Target: a VOC family protein from Clostridiales bacterium.

Target sequence: MLKGLHHIAILASDRAETLAFYEALGFVVTENHVRAERKDEIIFMEQAGVVLELFISAGNPPRVSFPEAYGLRHVAFRVEDASAAREVLIRKGYAPQELRHDTFTGDAMFFVMDPDGLPIEIHE

Starting minibinder: GKEEEIEELIREIAAIFAALEHGPKTKRKKARYLAQLKEYIAALEKLIEENGADEFAEELEEFKERLQ

Backbone model:
């Protein structure tokens, strides 16, 4: 039935901060569509076969990250070297959490929040 | 569990404090991190109170002091 992940849609409040964040993770803009009637913009970003569909829209309620709500809890991306990726994010002024190890595999991982508080897991 | 959620919020607060010490220092980015700290520390206090998680009370007070 299913053949794979097609895309992930993310609602975001600030265009510049959101693009900068996902570009720091290695995504590149591939397409964008301004929707004047809806007062938003759709931006596609891609990396390594992953497609993000960003909805840039002001005035939405903030994401409820704490306390946790039902729904998508986080998104995890594969990386070759989590420690190196973490160092890149620190140098760019982001707030990655401490490096940890997966309790099941021992592989290195950490979390970093996107600009609207969506937890992003970076995992070897 | 409720302890794991509280611990995750503590990790996020610590990460933002570290970014303020070491990250880029534009006024806008600094202001955003300070606003997030205030919001998350308030959320942490509420989570601790609602769940009777007194074992985290000392960390909460340390974060409040660091914000000042």
């Amino acid at each position: 039935m299913l053949k794979g992940l097609h895309h992930i849609a993310i609602l975001a409040s600030d265009r510049a901060e959101t693009l900068a964040f996902y570009e720091a993770l290695g995504f590149v803009v591939t397409e964008n569509h301004v929707r004047a009637e809806r007062k938003d913009e759709i931006i596609f970003m891609e990396q390594a076969g992953v497609v993000l569909e960003l909805f840039i829209s002001a005035g939405n309620p903030p994401r409820v990250s704490f306390p946790e709500a039902y729904g998508l809890r986080h998104v995890a991306f594969r990386v070759e070297d989590a420690s190196a990726a973490r160092e890149v994010l620190i140098r760019k002024g982001y707030a990655p959490q401490e490096l940890r190890h997966d309790t099941f595999t021992g592989d290195a991982m950490f979390f970093v929040m996107d600009p609207d508080g969506l937890p992003i897991e970076i995992h070897e | 569990g409720k302890e794991e959620e509280i611990e995750e919020l503590i990790r996020e607060i610590a990460a933002i404090f570290a970014a303020l010490e070491h990250g880029p220092k534009t006024k806008r980015k600094k202001a955003r991190y300070l606003a997030q700290l205030k919001e998350y520390i308030a959320a942490l206090e509420k989570l601790i109170e609602e769940n009777g998680a007194d074992e985290f009370a000392e960390e909460l007070e340390e974060f409040k002091e660091r914000l000042q």

All structures here are computed, so every effect on binding is a prediction rather than a measurement.

## Round 1: E12I/A19S

Change: E12I/A19S. Predicted hold on the target: much looser than that of the starting design, which stays the parent.

In the parent's first helix, E12 hydrogen-bonds to target Q97 and rests against M113, while binder A19 meets target A95. The variant cannot be placed reliably. Isoleucine cannot make that hydrogen bond, and serine brings a hydroxyl into a small nonpolar contact, so either could be responsible.

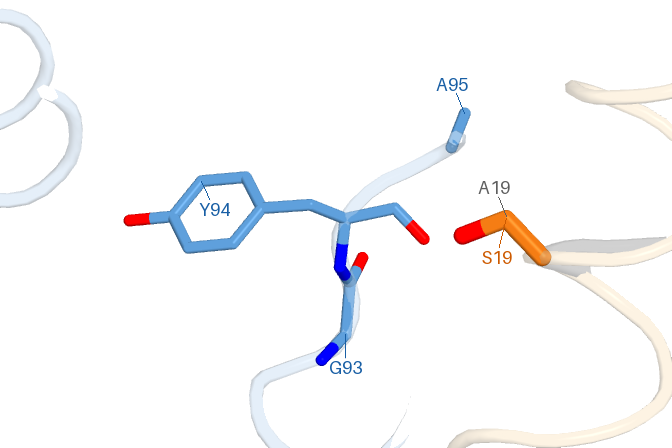
A19S overlaid on the parent's pose, with the old side chain gray, the new one orange and target G93, Y94 and A95 blue. The close-ups each come from a single predicted structure, whose polar contacts are dashed; the text counts only contacts that most of the models share.

## Round 2: R28V/R32V

R28V/R32V appears to impair predicted binding severely and is dropped.

On binder helix 2, R32 forms a salt bridge with target E17, and R28 grazes target D14 and E17. With valines, no trustworthy binding mode emerges. Valine is short, uncharged and a weak helix former, so the pair plausibly costs both attraction to this acidic patch and helix stability.

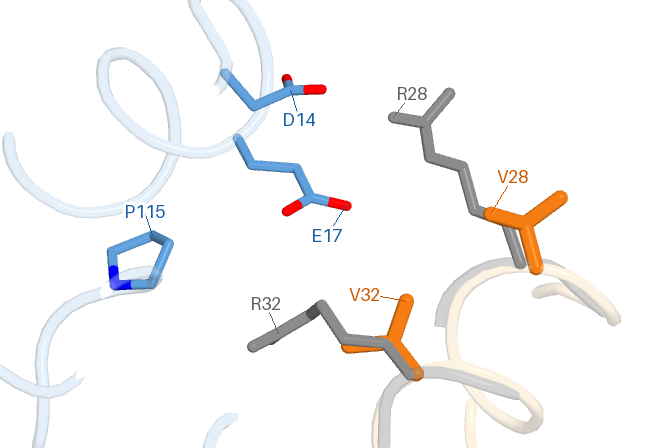
R28V/R32V overlaid on the parent's pose, near target D14, E17 and P115.

## Round 3: E8P/I16Y

I'd call E8P/I16Y a heavy loss for predicted binding. The parent stands.

Binder E8, in helix 1, touches target F66, hydrogen-bonds to Q97 and pairs with R100. Binder I16 only brushes target A95. The variant's placement is uncertain. Proline removes the carboxylate and probably distorts the helix, while tyrosine may be too bulky for its site.

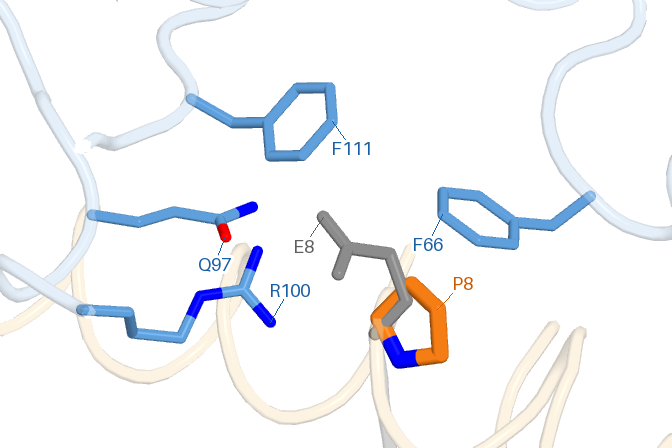
E8P overlaid on the parent's pose, near target F66, Q97 and R100.

## Round 4: E5R/E12R

The computed effect of E5R/E12R on target engagement is about nil, and the parent stays.

In helix 1, E5 lies against target F66, P67 and E68, bonding to the E68 backbone despite their like charges. R5 retains only F66. Binder R12 keeps target M113 and trades Q97 for a hydrogen bond to the S65 backbone. Binder E8 loses its salt bridge to target R100. Relief of repulsion may offset these losses.

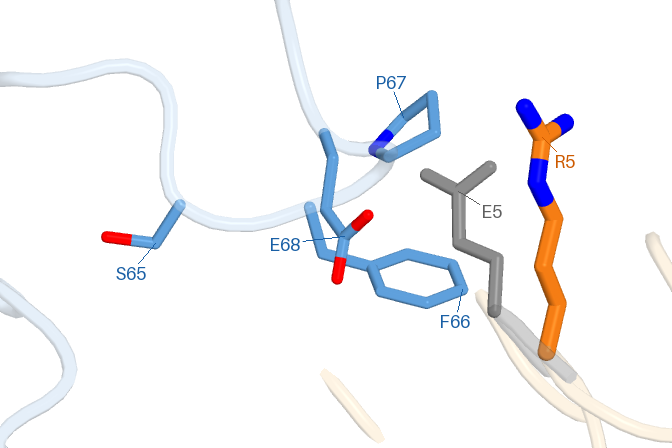
E5R beside target F66, P67 and E68.

## Round 5: E5Y/E12S

Change: E5Y/E12S. Predicted hold on the target: looser, so neither is kept.

Y5 touches target E68 but gives up the backbone hydrogen bond, F66 and P67. Binder S12 still bonds to target Q97 but no longer reaches M113. Binder K29 gains a hydrogen bond to the target K92 backbone and binder A43 meets target F66, apparently without making up the difference.

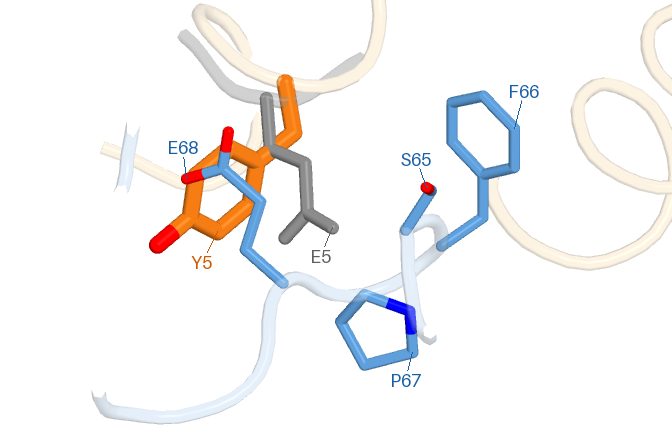
E5Y beside target F66, P67 and E68.

## Round 6: E8K/P24R

E8K/P24R appears to weaken modelled binding sharply and is discarded.

The variant finds no dependable pose. Binder P24 sits in a loop without steady target contact, whereas E8 pairs with target R100. Lysine would turn that attraction into repulsion, a likely cause, although losing proline could also loosen the loop.

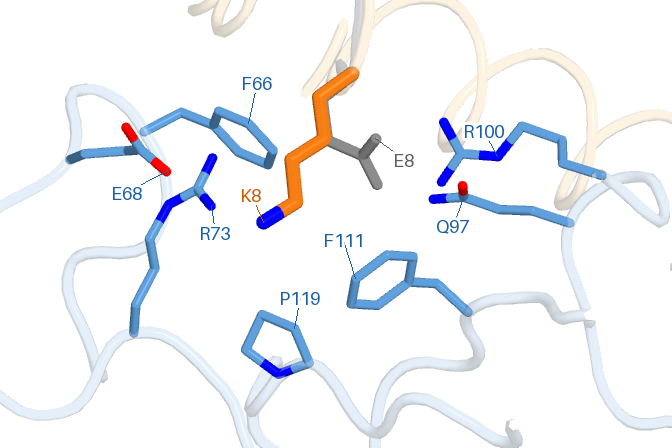
E8K overlaid on the parent's pose, near target F66, R73, Q97 and R100.

## Round 7: E8D/E12K

I'd call E8D/E12K a major setback for predicted binding. The parent is unchanged.

Both binder glutamates hydrogen-bond to target Q97, and without them the complex is poorly defined. Aspartate keeps the charge but may fall short of target Q97 and R100. Positive charge at binder position 12 is tolerated in round 4, which makes E8D the stronger suspect without clearing lysine.

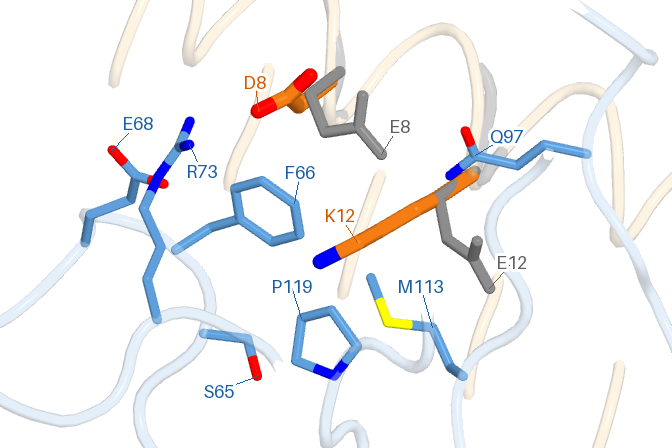
E8D/E12K overlaid on the parent's pose, near target F66, Q97 and M113.

## Round 8: E5Q/E12S

With E5Q/E12S, predicted engagement is comparable to that of the parent, which is retained.

Q5 keeps the contact and backbone hydrogen bond with target E68 and sheds the like charge, but leaves F66 and P67. Binder S12 again holds target Q97 without M113. This variant differs from round 5 only at position 5, so glutamine outperforms tyrosine here, perhaps by preserving the backbone bond.

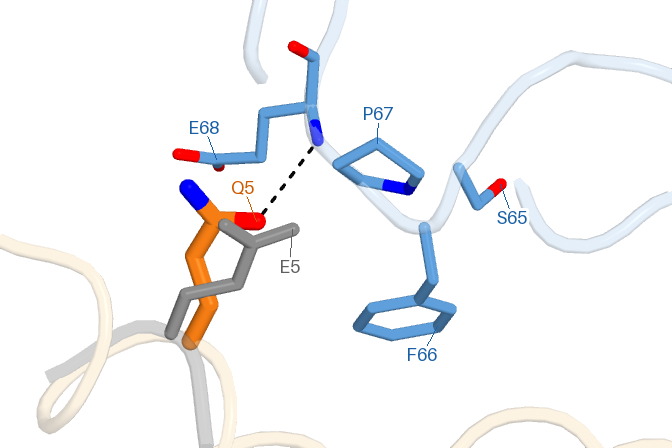
E5Q beside target F66, P67 and E68.

## Round 9: E5R/L9M

Change: E5R/L9M. Expected hold on the target: looser, and the pair is dropped.

In helix 1, M9 lies against target F66 as leucine does. Binder R5 merely skims target E68, with no salt bridge despite the opposite charges. Since E5R also occurs in a neutral pair in round 4, the accompanying mutation seems to matter.

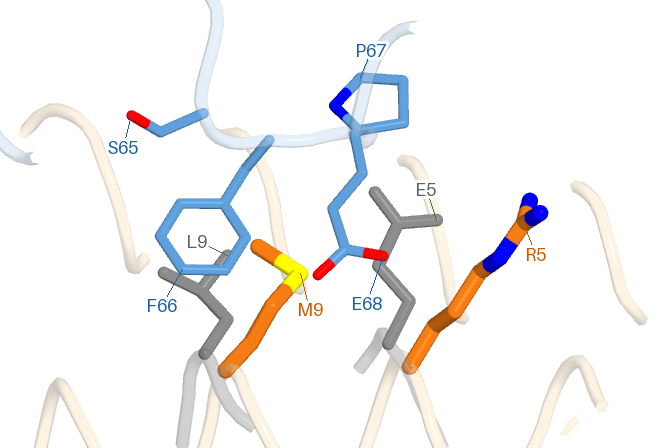
E5R/L9M beside target F66, P67 and E68.

## Round 10: E5L/E12L

E5L/E12L appears to impair predicted binding, so the parent stays.

L5 still covers target F66, P67 and E68, and binder L12 touches target F66 as well as M113. Neither side chain can hydrogen-bond, so the links to the target's E68 backbone and Q97 disappear. Nonpolar contact seems a poor substitute for them.

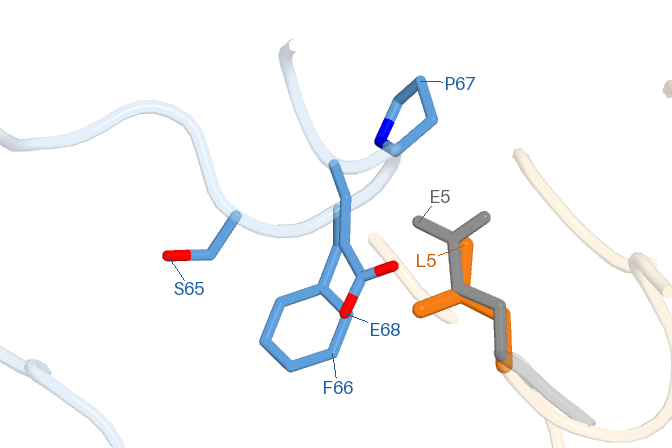
E5L beside target F66, P67 and E68.

## Round 11: E5Q/K29L

I'd call E5Q/K29L a winner for predicted binding. It becomes the parent.

Q5 again bonds to the target E68 backbone without charge repulsion. In helix 2, K29 only brushes target K92, G93 and Y94, whereas L29 settles against Y94, an aromatic partner suited to leucine. Binder H22 gains a hydrogen bond to the target I90 backbone, and binder K25 and R28 meet target K92 and E17, respectively. Binder Y33 loses its bond to the target G93 backbone. E5Q belongs to a neutral pair in round 8, which suggests a role for K29L, but neither mutation is tested alone.

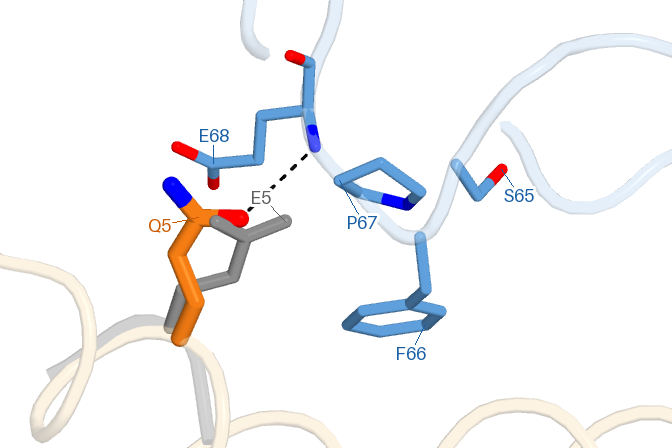
E5Q beside target S65, F66, P67 and E68.

## Round 12: R28P/R32E

With R28P/R32E, modelled engagement falls far below that of the new parent, which stands.

In that parent, R28 forms a salt bridge with target D14. Binder R32 forms one with target E17 and bonds to the P115 backbone. The variant has no convincing placement. Glutamate would face an acidic patch, and proline removes a positive charge and may disturb helix 2.

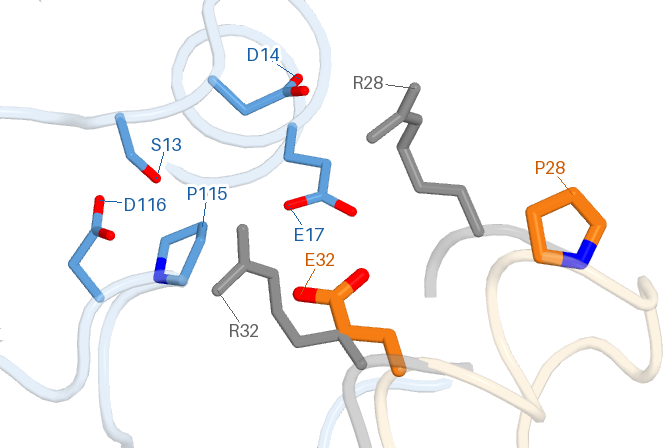
R28P/R32E overlaid on the parent's pose, near target D14, E17, P115 and D116.

## Round 13: A15G/K25R

Change: A15G/K25R. Predicted hold on the target: much looser, so both are discarded.

Binder A15, in helix 1, nestles against target A95 and Q97, and binder loop residue K25 lies along target K92. The variant's contacts cannot be assigned reliably. Glycine removes a methyl contact and tends to destabilize helices, making it the likelier cause, though K25R may contribute.

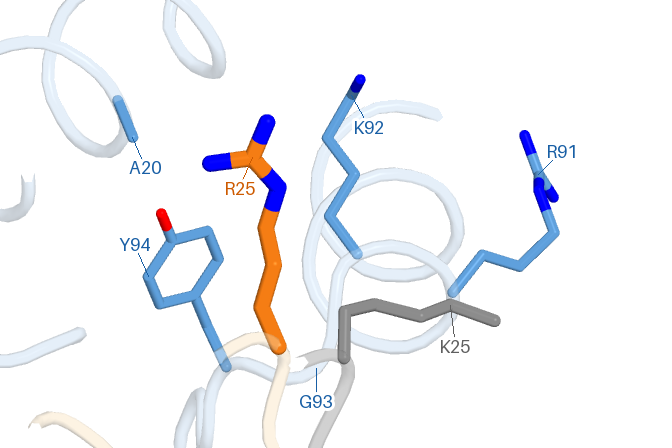
K25R beside target R91, K92, G93 and Y94.

## Round 14: Q5L/Y33F

Q5L/Y33F appears to damage predicted binding badly and is not carried forward.

The parent's Q5 bonds to the target E68 backbone. Its Y33, in helix 2, rests on target Y94 and A95 and bonds to the A95 backbone. The new pose is uncertain, but both mutations strip side-chain polar groups, suggesting that one or both bonds help position the binder.

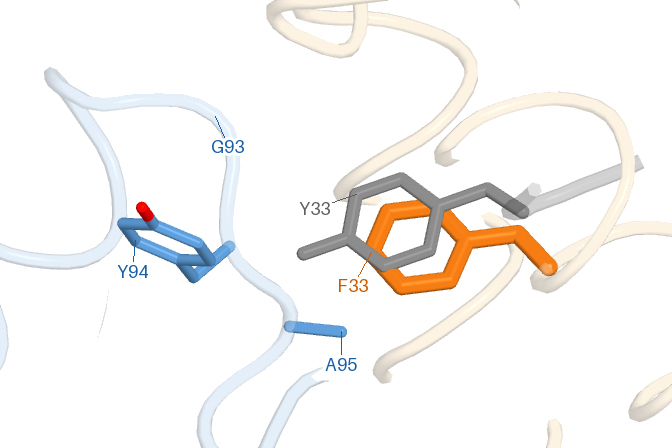
Y33F beside target G93, Y94 and A95.

## Round 15: R11Y/R32K

I'd call R11Y/R32K a loser for predicted binding. The parent remains.

In helix 1, Y11 touches target Q97, E98 and R100, escaping arginine's repulsion from R100 but forfeiting its salt bridge to E98. Binder K32 preserves the links to target E17 and P115, so the lost bridge is a plausible cause.

Other contacts shift too. Binder K25 and Y33 gain bonds to the target R91 and G93 backbones, respectively, and binder R28 pairs with target E17. Binder L29 leaves target Y94, and binder Q36 loses its bond to the target P115 backbone.

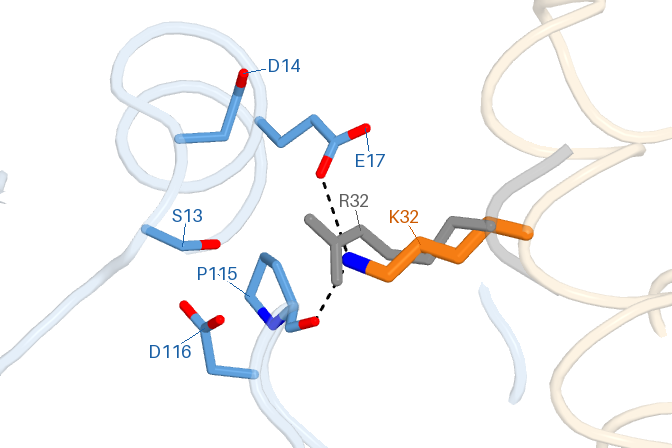
R32K beside target D14, E17 and P115.

## Round 16: I16V/R32Y

The computed effect of I16V/R32Y is greatly reduced engagement, and the pair is rejected.

No reliable complex emerges. Binder I16 has only glancing contact with target A95, while binder R32 holds target E17 and P115. Tyrosine cannot supply the salt bridge, which probably matters most, although valine could alter the binder's own packing.

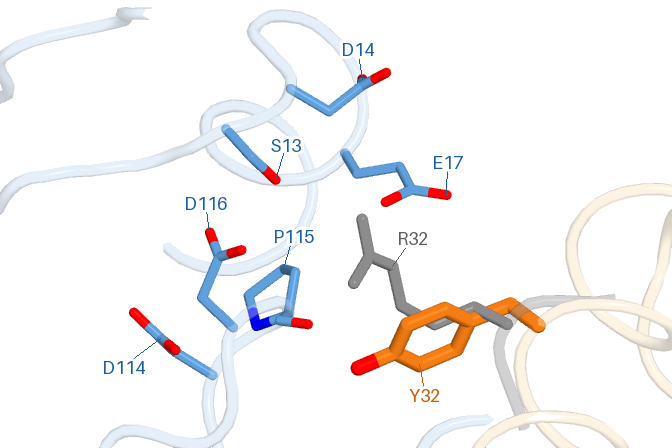
R32Y overlaid on the parent's pose, near target E17, P115 and D116.

## Round 17: H22R/R28K

Change: H22R/R28K. Predicted hold on the target: tighter, making this the parent.

At the end of helix 1, R22 keeps histidine's contact with target I90, but its hydrogen bond moves from the I90 backbone to that of Y94. Binder K28 retains the salt bridge to target D14 and the contact with E17. Arginine's longer reach at position 22 may explain the gain, but the mutations are not separated.

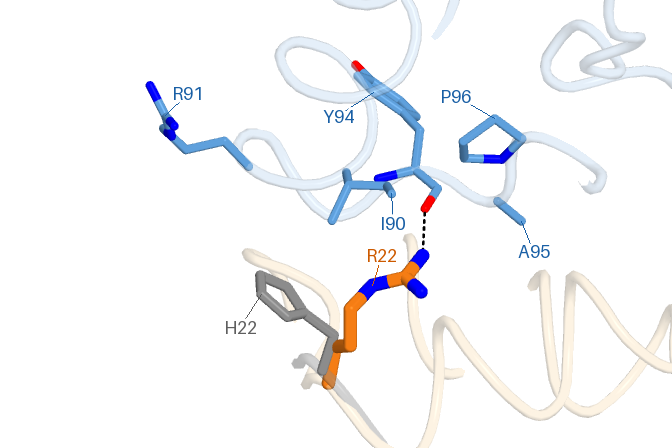
H22R beside target I90, Y94 and P96.

## Round 18: P24N/A43S

P24N/A43S appears to cut predicted binding drastically and is dropped.

The binder's loop residue P24 grazes target G93, and its A43, in helix 2, grazes target F66. Neither replacement makes steady contact, and binder K25 loses target K92. These small changes hardly explain so large a drop; altered loop shape or helix stability is possible.

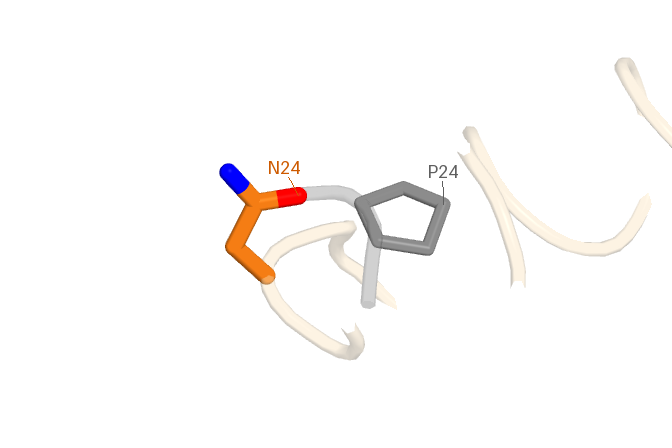
P24N, with the parent overlaid on the variant's pose and no target residue close enough to draw.

## Round 19: L9A/E55Q

I'd call L9A/E55Q neutral for predicted binding, so the parent is kept.

A9 still touches target F66, suggesting that leucine's bulk is dispensable. Binder position 55, in helix 3, has no steady target contact before or after. Binder K28 adds packing against target D14, and binder R32 gains a hydrogen bond to target S13 and a salt bridge to D116, with no clear net benefit.

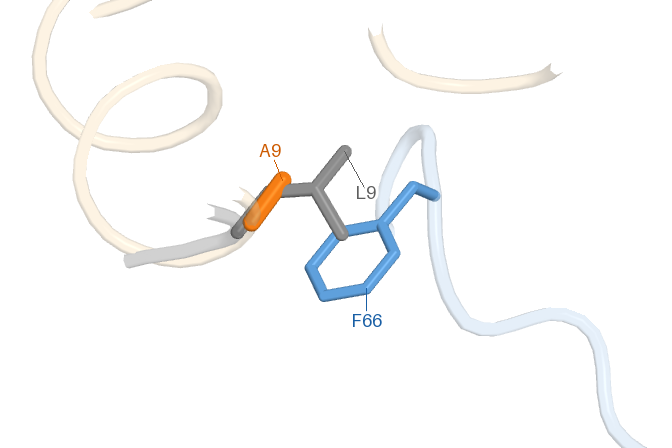
L9A beside target F66.

## What this target wants

The best design carries E5Q/H22R/R28K/K29L, from rounds 11 and 17, and is predicted to bind far better than the start, with a confidently modelled interface.

Final sequence: GKEEQIEELIREIAAIFAALERGPKTKKLKARYLAQLKEYIAALEKLIEENGADEFAEELEEFKERLQ

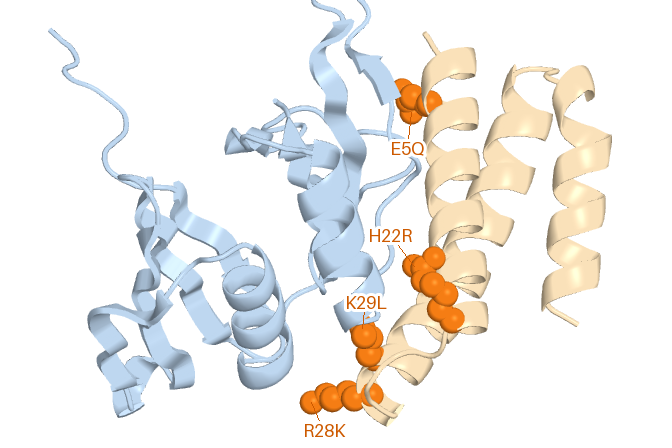
The final complex, with the target pale blue, the binder pale orange and the E5Q/H22R/R28K/K29L side chains as orange spheres.

Because mutations come in pairs, most single-position preferences are inferences. Along binder helix 1, the predictions favor a neutral hydrogen-bonding Q5 against target E68, a full-length acidic E8 for target Q97 and R100, and a basic R11 for target E98. Binder position 12 seems to suit a hydrogen-bonding side chain, with serine or arginine tolerated in some pairings. Small alanines at binder positions 15 and 19 fit against target A95, and a long R22 reaches the target Y94 backbone.

Along binder helix 2, they favor positive charges at 28 and 32 facing target D14 and E17, with nonpolar L29 and hydroxyl-bearing Y33 over the target's Y94–A95 stretch. Binder Y40 and a nonpolar residue at position 9 cover target F66.

The predictions argue against removing the charges at binder positions 8, 28 and 32, exchanging hydrogen bonds for purely nonpolar contact, putting proline or glycine into the interface helices, and replacing the binder's loop proline, P24.